# A nanobody against a dehydratase C-terminal domain

The target was the dihydroxy-acid/6-phosphogluconate dehydratase C-terminal domain-containing protein from Asticcacaulis.

Target sequence: MTQFTQIHCQTATTASAGFAILHGSLAPEGCVVKLDGFTVDVFDGPARVFGSTRDALDGIARGRIRACDIVIIRQDGSEITAAGLQSVADALEDADIERVTVLTDARTTGSESGAIIGQVAPGAQARGPIAYVNDDDIIHIDIAARRIDVFADIDLRRATKAQKPGKITFGAGALEKYARMVTSVTNDGLL

Starting nanobody (numbered sequentially along the chain): QVQLVESGGGLVQPGGSLRLSCAASGFDIYFSRMYWVRQAPGKGPEWLSHMSMNGKNKKYTDSVKGRFTISRDNAKNTLYLQMNSLKPDDTAVYYCVAKDYLSGGEEYWGQGTQVTVSS

Folding the sequences together gives this model.
């Protein structure tokens, strides 16, 4: 039963100033919340997972991101910049997609505006829990209790994924190699 | 190089219609918030309309609401403004503007196209 998804996309309360550090199954070594970006202290949402800010922007344009979603942008080899994170937050606000949280393992500067949770540790490159979050996993955030949790068996996924790398099936092995190479090239637009 | 080029302006009688086009090059309007702005002689710029990146949030200033329609064709990388029931007060240079989220929120302006509404 996913009863946690039913209740926590809510009306605003007065925002607080400052920062908080949250811990939990999604961020065992912590993450950073800038409090003024959040008007609701406790909420749930389904994950929408992206490997770059470009992919997150594409997700906005394609209608993959809805109100109350938790947009996860994790460093799967791509650099995530503060300007890119800000652009995603701005595009969400501009599209009037309410109550979306942007959650990332990338460093934040503290100058970002919007509902951004940064520096989730351990990060995806360190095989932290964020690396194993899938679309539709429920993320629970309780800022008052300083908690951030994912309702998924991360340990099982880590064990399974290590034994069965690369599930992309294109019908032929050559297409799979090509898809991997194309994905790498599109993420290397710097240089 | 980034460029926005407006077209479709001209002279039209009151009550007439025009369709403005704004062709973008050097960036992809798919990732952009798009705007129309006009400037009448001797006046400051007036923000007329904008459309969110996903195309679902469209806003209009009161003076054009119901008469003007913003739209885009991402495949042609082109923004449009359909202008109906034109009035002499609509006489202005019309500018296309883009805020490109992929470039970190860079704002690009076209050179403008003249619209003149006159008997």
């Amino acid at each position: 039963m996913t009863q946690f998804t039913q209740i926590h996309c809510q009306t605003a309360t007065t925002a607080s100033a400052g920062f908080a550090i949250l811990h939990g199954s999604l961020a065992p070594e912590g993450c950073v919340v800038k409090l003024d970006g959040f008007t609701v202290d406790v909420f749930d949402g389904p994950a929408r997972v992206f490997g770059s800010t470009r992919d997150a922007l594409d997700g906005i344009a394609r209608g993959r991101i809805r109100a109350c979603d938790i947009v996860i942008i994790r460093q799967d080899g791509s650099e995530i910049t503060a300007a890119g994170l800000q652009s995603v937050a701005d595009a969400l606000e501009d599209a009037d997609i309410e109550r979306v949280t942007v959650l990332t393992d990338a460093r934040t500067t503290g100058s970002e505006s919007g509902a951004i949770i940064g520096q989730v540790a351990p990060g995806a490159q360190a095989r932290g829990p964020i690396a194993y979050v899938n679309d539709d996993d429920i993320i629970h955030i309780d800022i008052a209790a300083r908690r951030i949790d994912v309702f998924a068996d991360i340990d099982l996924r880590r064990a399974t994924k290590a034994q069965k790398p690369g599930k992309i099936t294109f019908g032929a092995g050559a297409l799979e190699k090509y898809a991997r190479m194309v994905t790498s090239v599109t993420n290397d637009g710097l240089l | 190089q980034v460029q926005l080029v407006e077209s479709g302006g001209g002279l039209v009688q009151p009550g007439g219609s025009l369709r403005l086009s704004c062709a973008a090059s050097g960036f992809d309007i798919y990732f952009s918030r798009m705007y129309w702005v006009r400037q009448a002689p001797g006046k400051g710029p007036e923000w007329l309309s904008h459309m969110s990146m996903n195309g679902k949030n469209k806003k209009y200033t009161d003076s054009v609401k119901g008469r003007f329609t913003i739209s885009r064709d991402n495949a042609k990388n082109t923004l449009y403004l359909q202008m109906n029931s034109l009035k002499p007060d609509d006489t202005a240079v019309y500018y296309c503007v883009a805020k490109d989220y992929l470039s970190g929120g860079e704002e690009y302006w076209g050179q403008g196209t003249q619209v003149t509404v006159s008997s």

All structures and binding outcomes here came from computed predictions, not from measurements.

## CDR2 and the tip of CDR3

N54L/N57D, within the binder's CDR2, was predicted to strongly disfavor binding. Binder N54 had only grazed target I60, A61 and A95, and leucine settled against A61. Binder N57 had hydrogen-bonded to the backbone of target D94, whereas aspartate merely brushed D94 and D96, and binder M53 also lost touch with target L57. Aspartate lacks the amide donor of asparagine and brought a negative charge close to two acidic residues. That may explain the drop, although neither edit was tested alone.

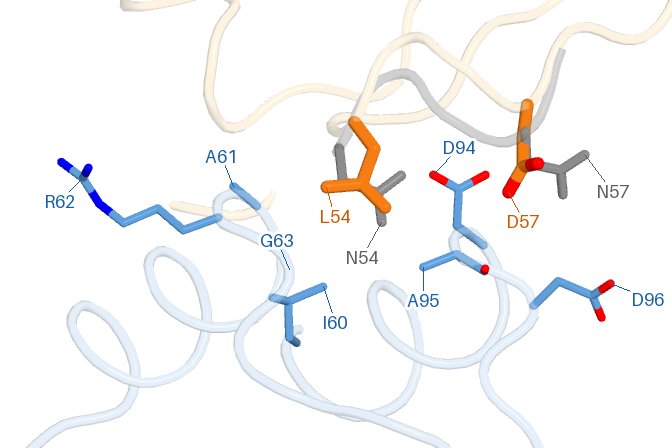
N54L/N57D near target I60, A61, D94, A95 and D96, with old side chains in gray, new ones in orange and target residues in blue. The close-ups each come from a single predicted structure, whose polar contacts are dashed; some don't hold up in repeat predictions, and the text doesn't count them.

The CDR3 mutant Y101H/L102Q came out as likely much looser than the parent sequence, the best design up to that point. Binder Y101 had rested against target L57, S87, D90 and A91, hydrogen-bonding to D94 and, through its backbone, to S87. Binder L102 had leaned on target R54. The mutant could not be placed reliably on the target, so its contacts were unknown. Both replacements were more polar and probably made poorer partners for this partly hydrophobic patch.

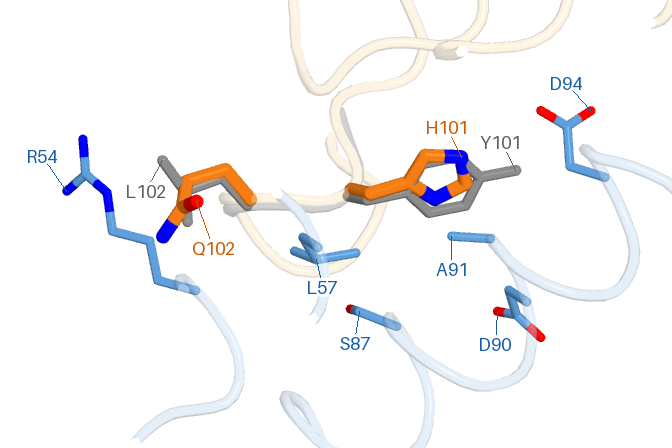
Y101H/L102Q beside target R54, L57, S87, D90, A91 and D94.

For S52Y, in CDR2, predicted binding was about steady. Serine had touched only target D94, while tyrosine reached I60, A91, D94 and A95 and hydrogen-bonded to the backbone of A91. Binder K99 also gained a salt bridge to D94. In exchange, binder M53 left target L57, binder Y101 lost its packing against target S87, and binder N57 lost its bond to the D94 backbone. Gains and losses seemed to cancel, and the parent sequence kept its serine.

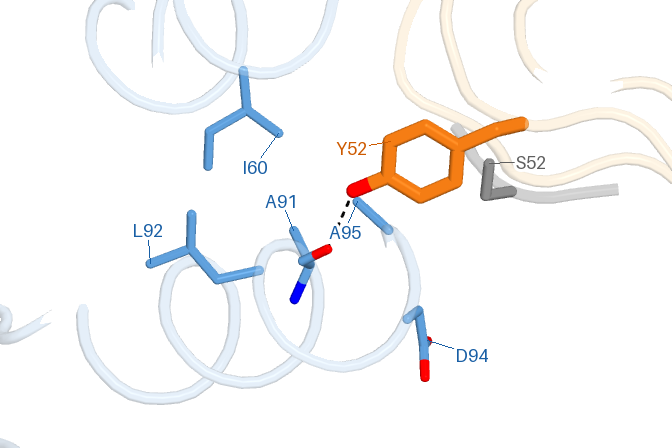
S52Y among target I60, A91, D94 and A95.

## The helix from target R54 to R62

Y30L, in the CDR1 part of the binding region, disfavored binding in the prediction. Tyrosine had hydrogen-bonded to target D58 and lain against D58 and A61. Leucine, which has no polar group to offer an aspartate, kept only the A61 contact. Binder M53 picked up target A91, but this apparently did not make up for losing D58.

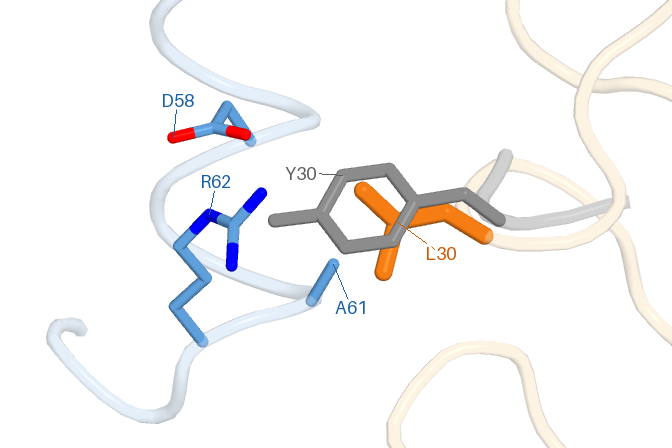
Y30L next to target D58, A61 and R62.

The CDR2 mutant M53I was modelled as tighter and became the parent sequence. Isoleucine covered the same target residues as methionine, L57, I60 and A61, and binder N57 gained contact with target A95. So small a change in contacts did not clearly explain the improvement. A branched, less flexible side chain may simply have sat more easily on this hydrophobic surface.

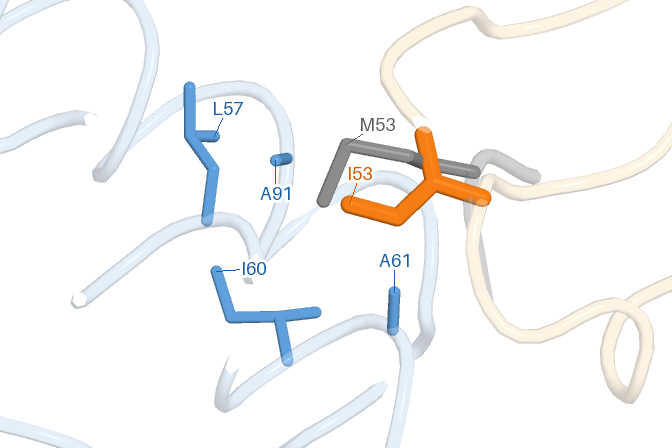
M53I against target L57, I60, A61 and A91, with the old binder laid onto the new pose.

For Y30H/R33K, both in CDR1, predicted binding was higher, and the pair was carried forward. In the parent sequence, Y30 had hydrogen-bonded to target D58 and R62. Histidine kept the D58 bond and lay against A61 and R62, while lysine at binder position 33 preserved arginine's packing and salt bridge with target D94.

The pose also shifted. Binder K99 formed a salt bridge to D94, and binder Y101 pressed against that residue and recovered a hydrogen bond to it. Binder S52 moved off D94, and binder I53 left target L57 and I60. The gain plausibly came from this gathering of lysines and a hydroxyl around one carboxylate, though it could not be assigned to either edit.

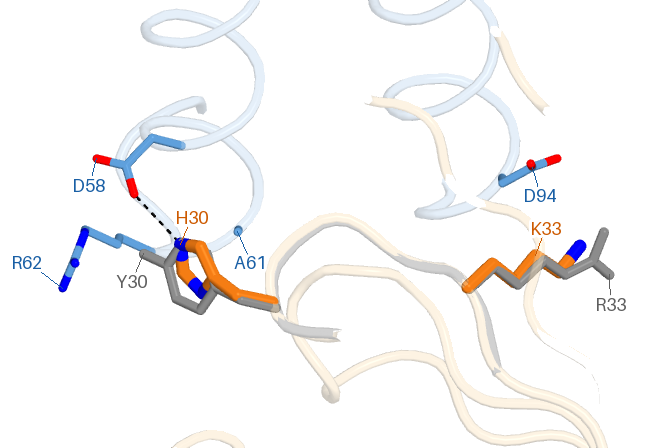
Y30H/R33K with target D58, A61, R62 and D94, the old binder laid onto the new pose.

## The rim near target A83 and the patch around D94

D28E/G104D/E107I, spanning the binder's CDR1 and CDR3, was predicted to favor binding, and all three edits entered the parent sequence. Binder D28 had made no lasting contact, and the longer glutamate just reached target R54, a residue of opposite charge. Binder G104 had skimmed target S87, whereas aspartate rested against A83. Position 107 made no stable contact in either form. The added surface at the rim may have helped, but these modest changes did not reveal which edit mattered.

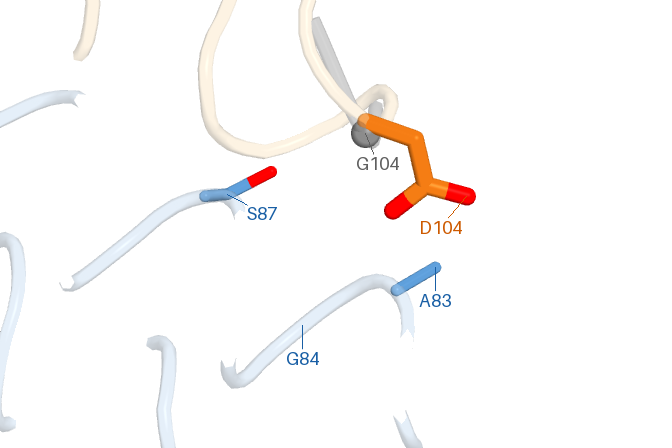
G104D beside target A83, G84 and S87.

The mutant N57Y/Y101E was computed to be far looser than the parent sequence. It removed binder N57, which had bonded to the backbone of target D94 and touched A95, along with the ring of binder Y101, which had spanned target L57, S87, D90, A91 and D94. No dependable pose emerged. A glutamate between the acidic D90 and D94 would be expected to be repelled, though the bulky tyrosine in CDR2 could have contributed too.

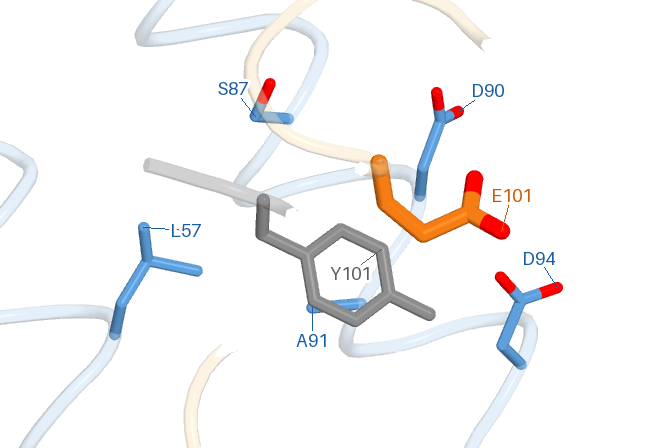
Y101E near target L57, S87, D90, A91 and D94, with the mutant laid onto the earlier design's pose.

For H30I/D104N/I107E, predicted binding was lower. Isoleucine at binder position 30 kept target A61 but gave up R62 and the hydrogen bond to D58, echoing Y30L. Asparagine at 104 only brushed target A83, G84 and S87, where aspartate had sat firmly against A83, and position 107 still had no lasting partner. Binder S52 and I53 gained contact with target D94 and A91 respectively, but the salt bridge from binder K99 to D94 disappeared. The lost polar interactions were a plausible cause, with the share of each edit unresolved.

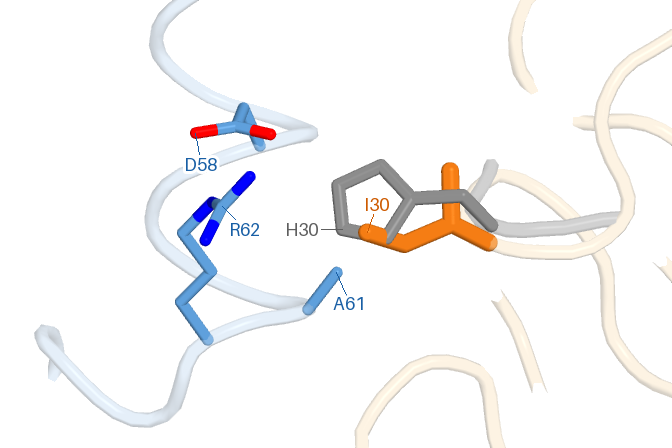
H30I next to target D58, A61 and R62.

S52T/Y101L, within the binding loops, strongly disfavored binding in the model. Threonine added target D94 to the A95 contact that serine had made. Leucine at binder position 101 retained target L57, A91 and the backbone bond to S87, but lost tyrosine's packing against S87, D90 and D94 and its hydrogen bond to D94. Binder K99 lost its salt bridge as well, although binder I53 returned to target L57 and I60. The pattern suggested that an aliphatic side chain could serve only the hydrophobic part of the tyrosine's site.

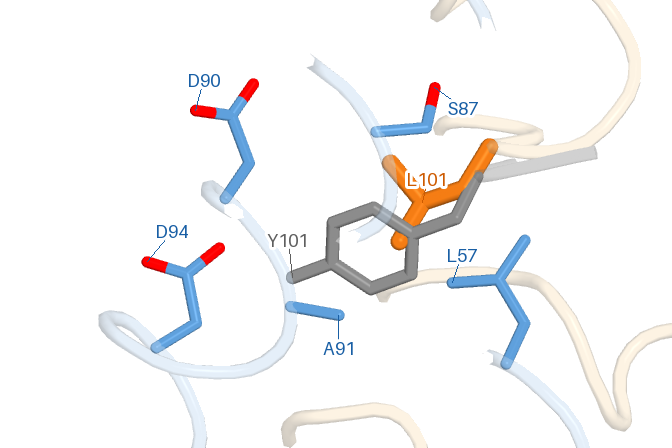
Y101L among target L57, S87, D90, A91 and D94.

The mutant S52Y/D104S was predicted to be much looser than the parent sequence. Tyrosine at binder position 52 lay against target D94 and A95 without the reach to I60 and A91 that it had shown earlier. Once again binder N57 lost its bond to the D94 backbone and binder Y101 lost its packing against target S87. Serine at 104 only skimmed target A83 and S87. Since S52Y had been neutral in the starting design, the drop could have come from D104S, from a poorer fit of tyrosine in the shifted pose, or from both.

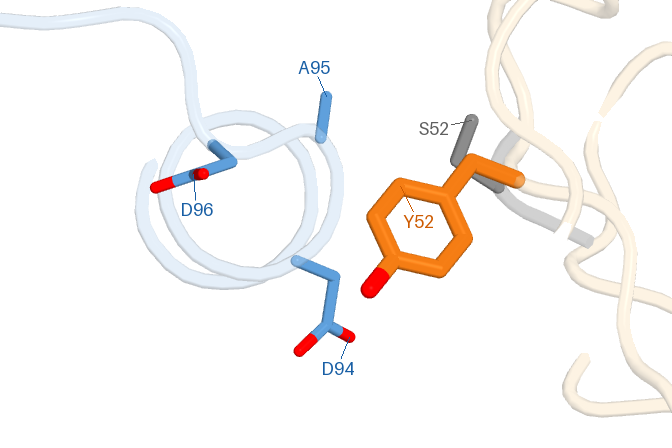
S52Y beside target D94, A95 and D96.

For S52N alone, computed binding was lower. Asparagine kept serine's contact with target A95 and added a hydrogen bond to the backbone of D94. Binder N57 lost its own bond to that backbone and switched to the backbone of A95, while binder K33 lost its packing against D94. The new bond thus appeared to displace an existing one and unsettle the neighboring side chains.

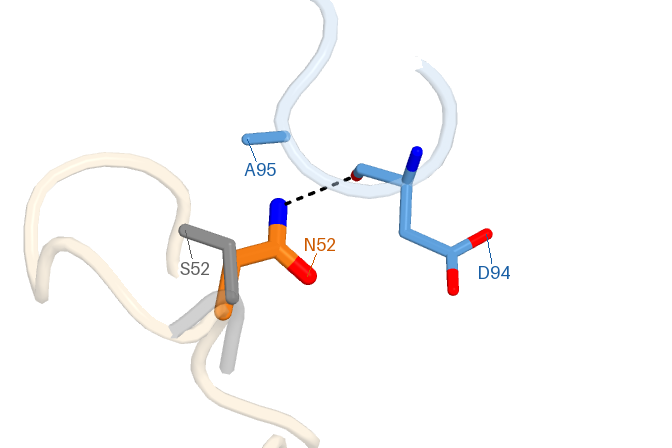
S52N next to target D94 and A95.

## The aromatic contacts around target L57

F31W/Y101F, in the binder's CDR1 and CDR3, was predicted to disfavor binding. Tryptophan met the same target residues as phenylalanine, R54, L57 and D58, so its larger ring found no new partner. Phenylalanine at 101 kept most of tyrosine's contacts, including the backbone bond to target S87, but lost packing against S87 and, lacking a hydroxyl, the hydrogen bond to D94. The salt bridge from binder K99 also went. The drop was milder than in the other mutants at 101, which hinted that both ring and hydroxyl mattered, though the accompanying edits differed.

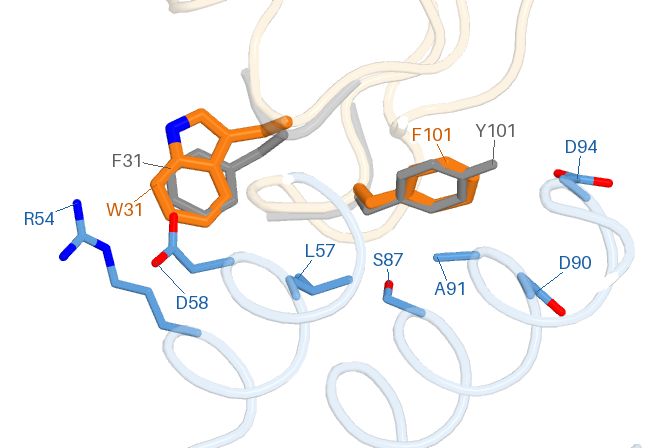
F31W/Y101F with target R54, L57, D58, S87, D90, A91 and D94.

The mutant N54Y/K99V/Y101L was modelled as far looser than the parent sequence. Binder N54 had rested against target A61, while binder K99 and Y101 had both held target D94, through a salt bridge and a hydrogen bond. The mutant's position on the target was too uncertain to read contacts from. Valine and leucine could supply neither interaction with D94, a likely cost whatever the tyrosine at 54 did.

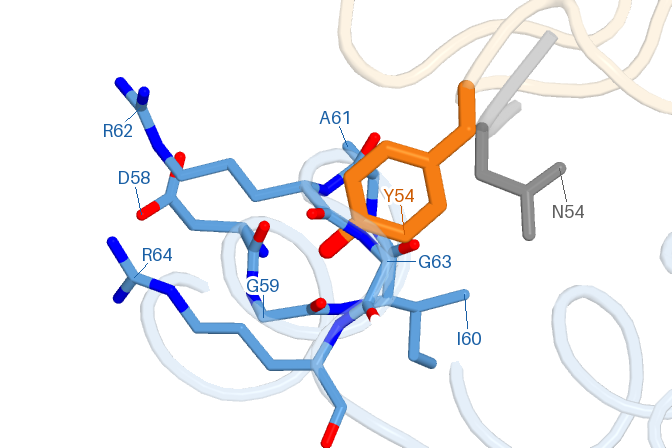
N54Y near target D58 through R64, with the mutant laid onto the earlier design's pose.

For F31S/S52R/Y101I, predicted binding was much lower. The edits removed the rings of binder F31 and Y101, both of which had covered target L57, and put a long arginine where binder S52 had touched target A95. No trustworthy pose was obtained. The loss of so much aromatic surface was a reasonable explanation, but the three effects could not be separated.

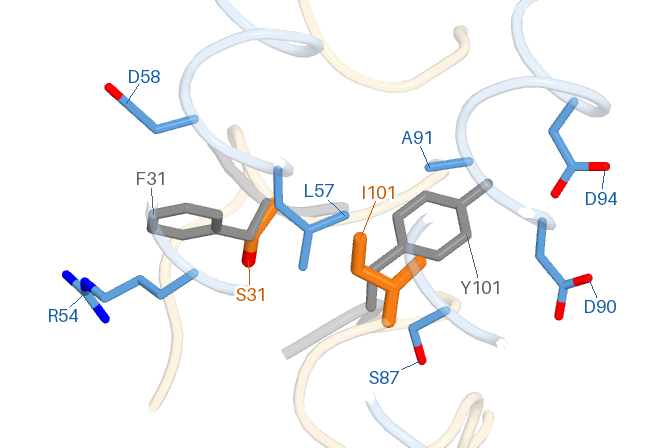
F31S/Y101I near target R54, L57, D58, S87, D90, A91 and D94, with the mutant laid onto the earlier design's pose.

## The resulting interface

The best design overall carried D28E/Y30H/R33K/M53I/G104D/E107I. It was predicted to bind far better than the starting nanobody, and its interface was modelled with confidence.

Final sequence: QVQLVESGGGLVQPGGSLRLSCAASGFEIHFSKMYWVRQAPGKGPEWLSHMSINGKNKKYTDSVKGRFTISRDNAKNTLYLQMNSLKPDDTAVYYCVAKDYLSDGEIYWGQGTQVTVSS

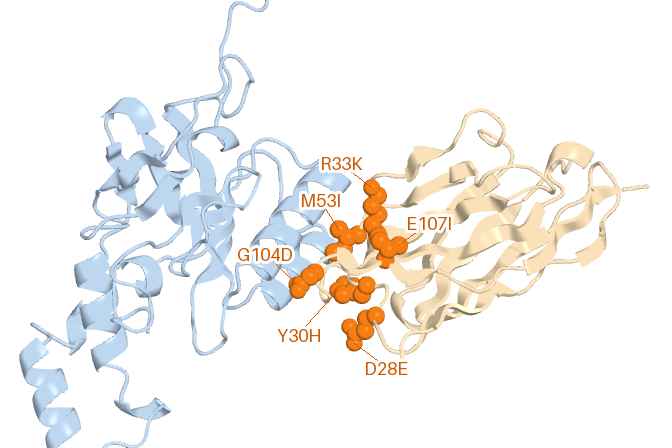
The whole final complex, with the target in pale blue, the binder in pale orange and side chains that differ from the start as orange spheres.

## What this target wants from a binder

The predictions favored a binder that surrounded target D94 with complementary groups: lysines at binder positions 33 and 99 for salt bridges, the hydroxyl of Y101, and the amide of N57 for the backbone. Y101 also covered target L57, S87, D90 and A91. Every mutant that replaced it fared worse, although each carried other edits too.

Along the helix from target R54 to R62, the predictions favored a hydrogen-bonding ring at binder position 30 for D58, and isoleucine over methionine at 53, next to A61. Binder F31 and L102 supplied hydrophobic cover near target R54, with F31 extending to L57 and D58. Nothing tried at binder position 52 improved on the small serine. Aspartate at 104, against target A83, belonged to an improved mutant but was never tested alone.

The predictions argued against aliphatic residues facing target D58, new acidic side chains near target D90, D94 and D96, and loss of the ring or hydroxyl at binder position 101. They also gave no reward for extra contacts at position 52 that cost binder N57 its bond to the backbone of target D94.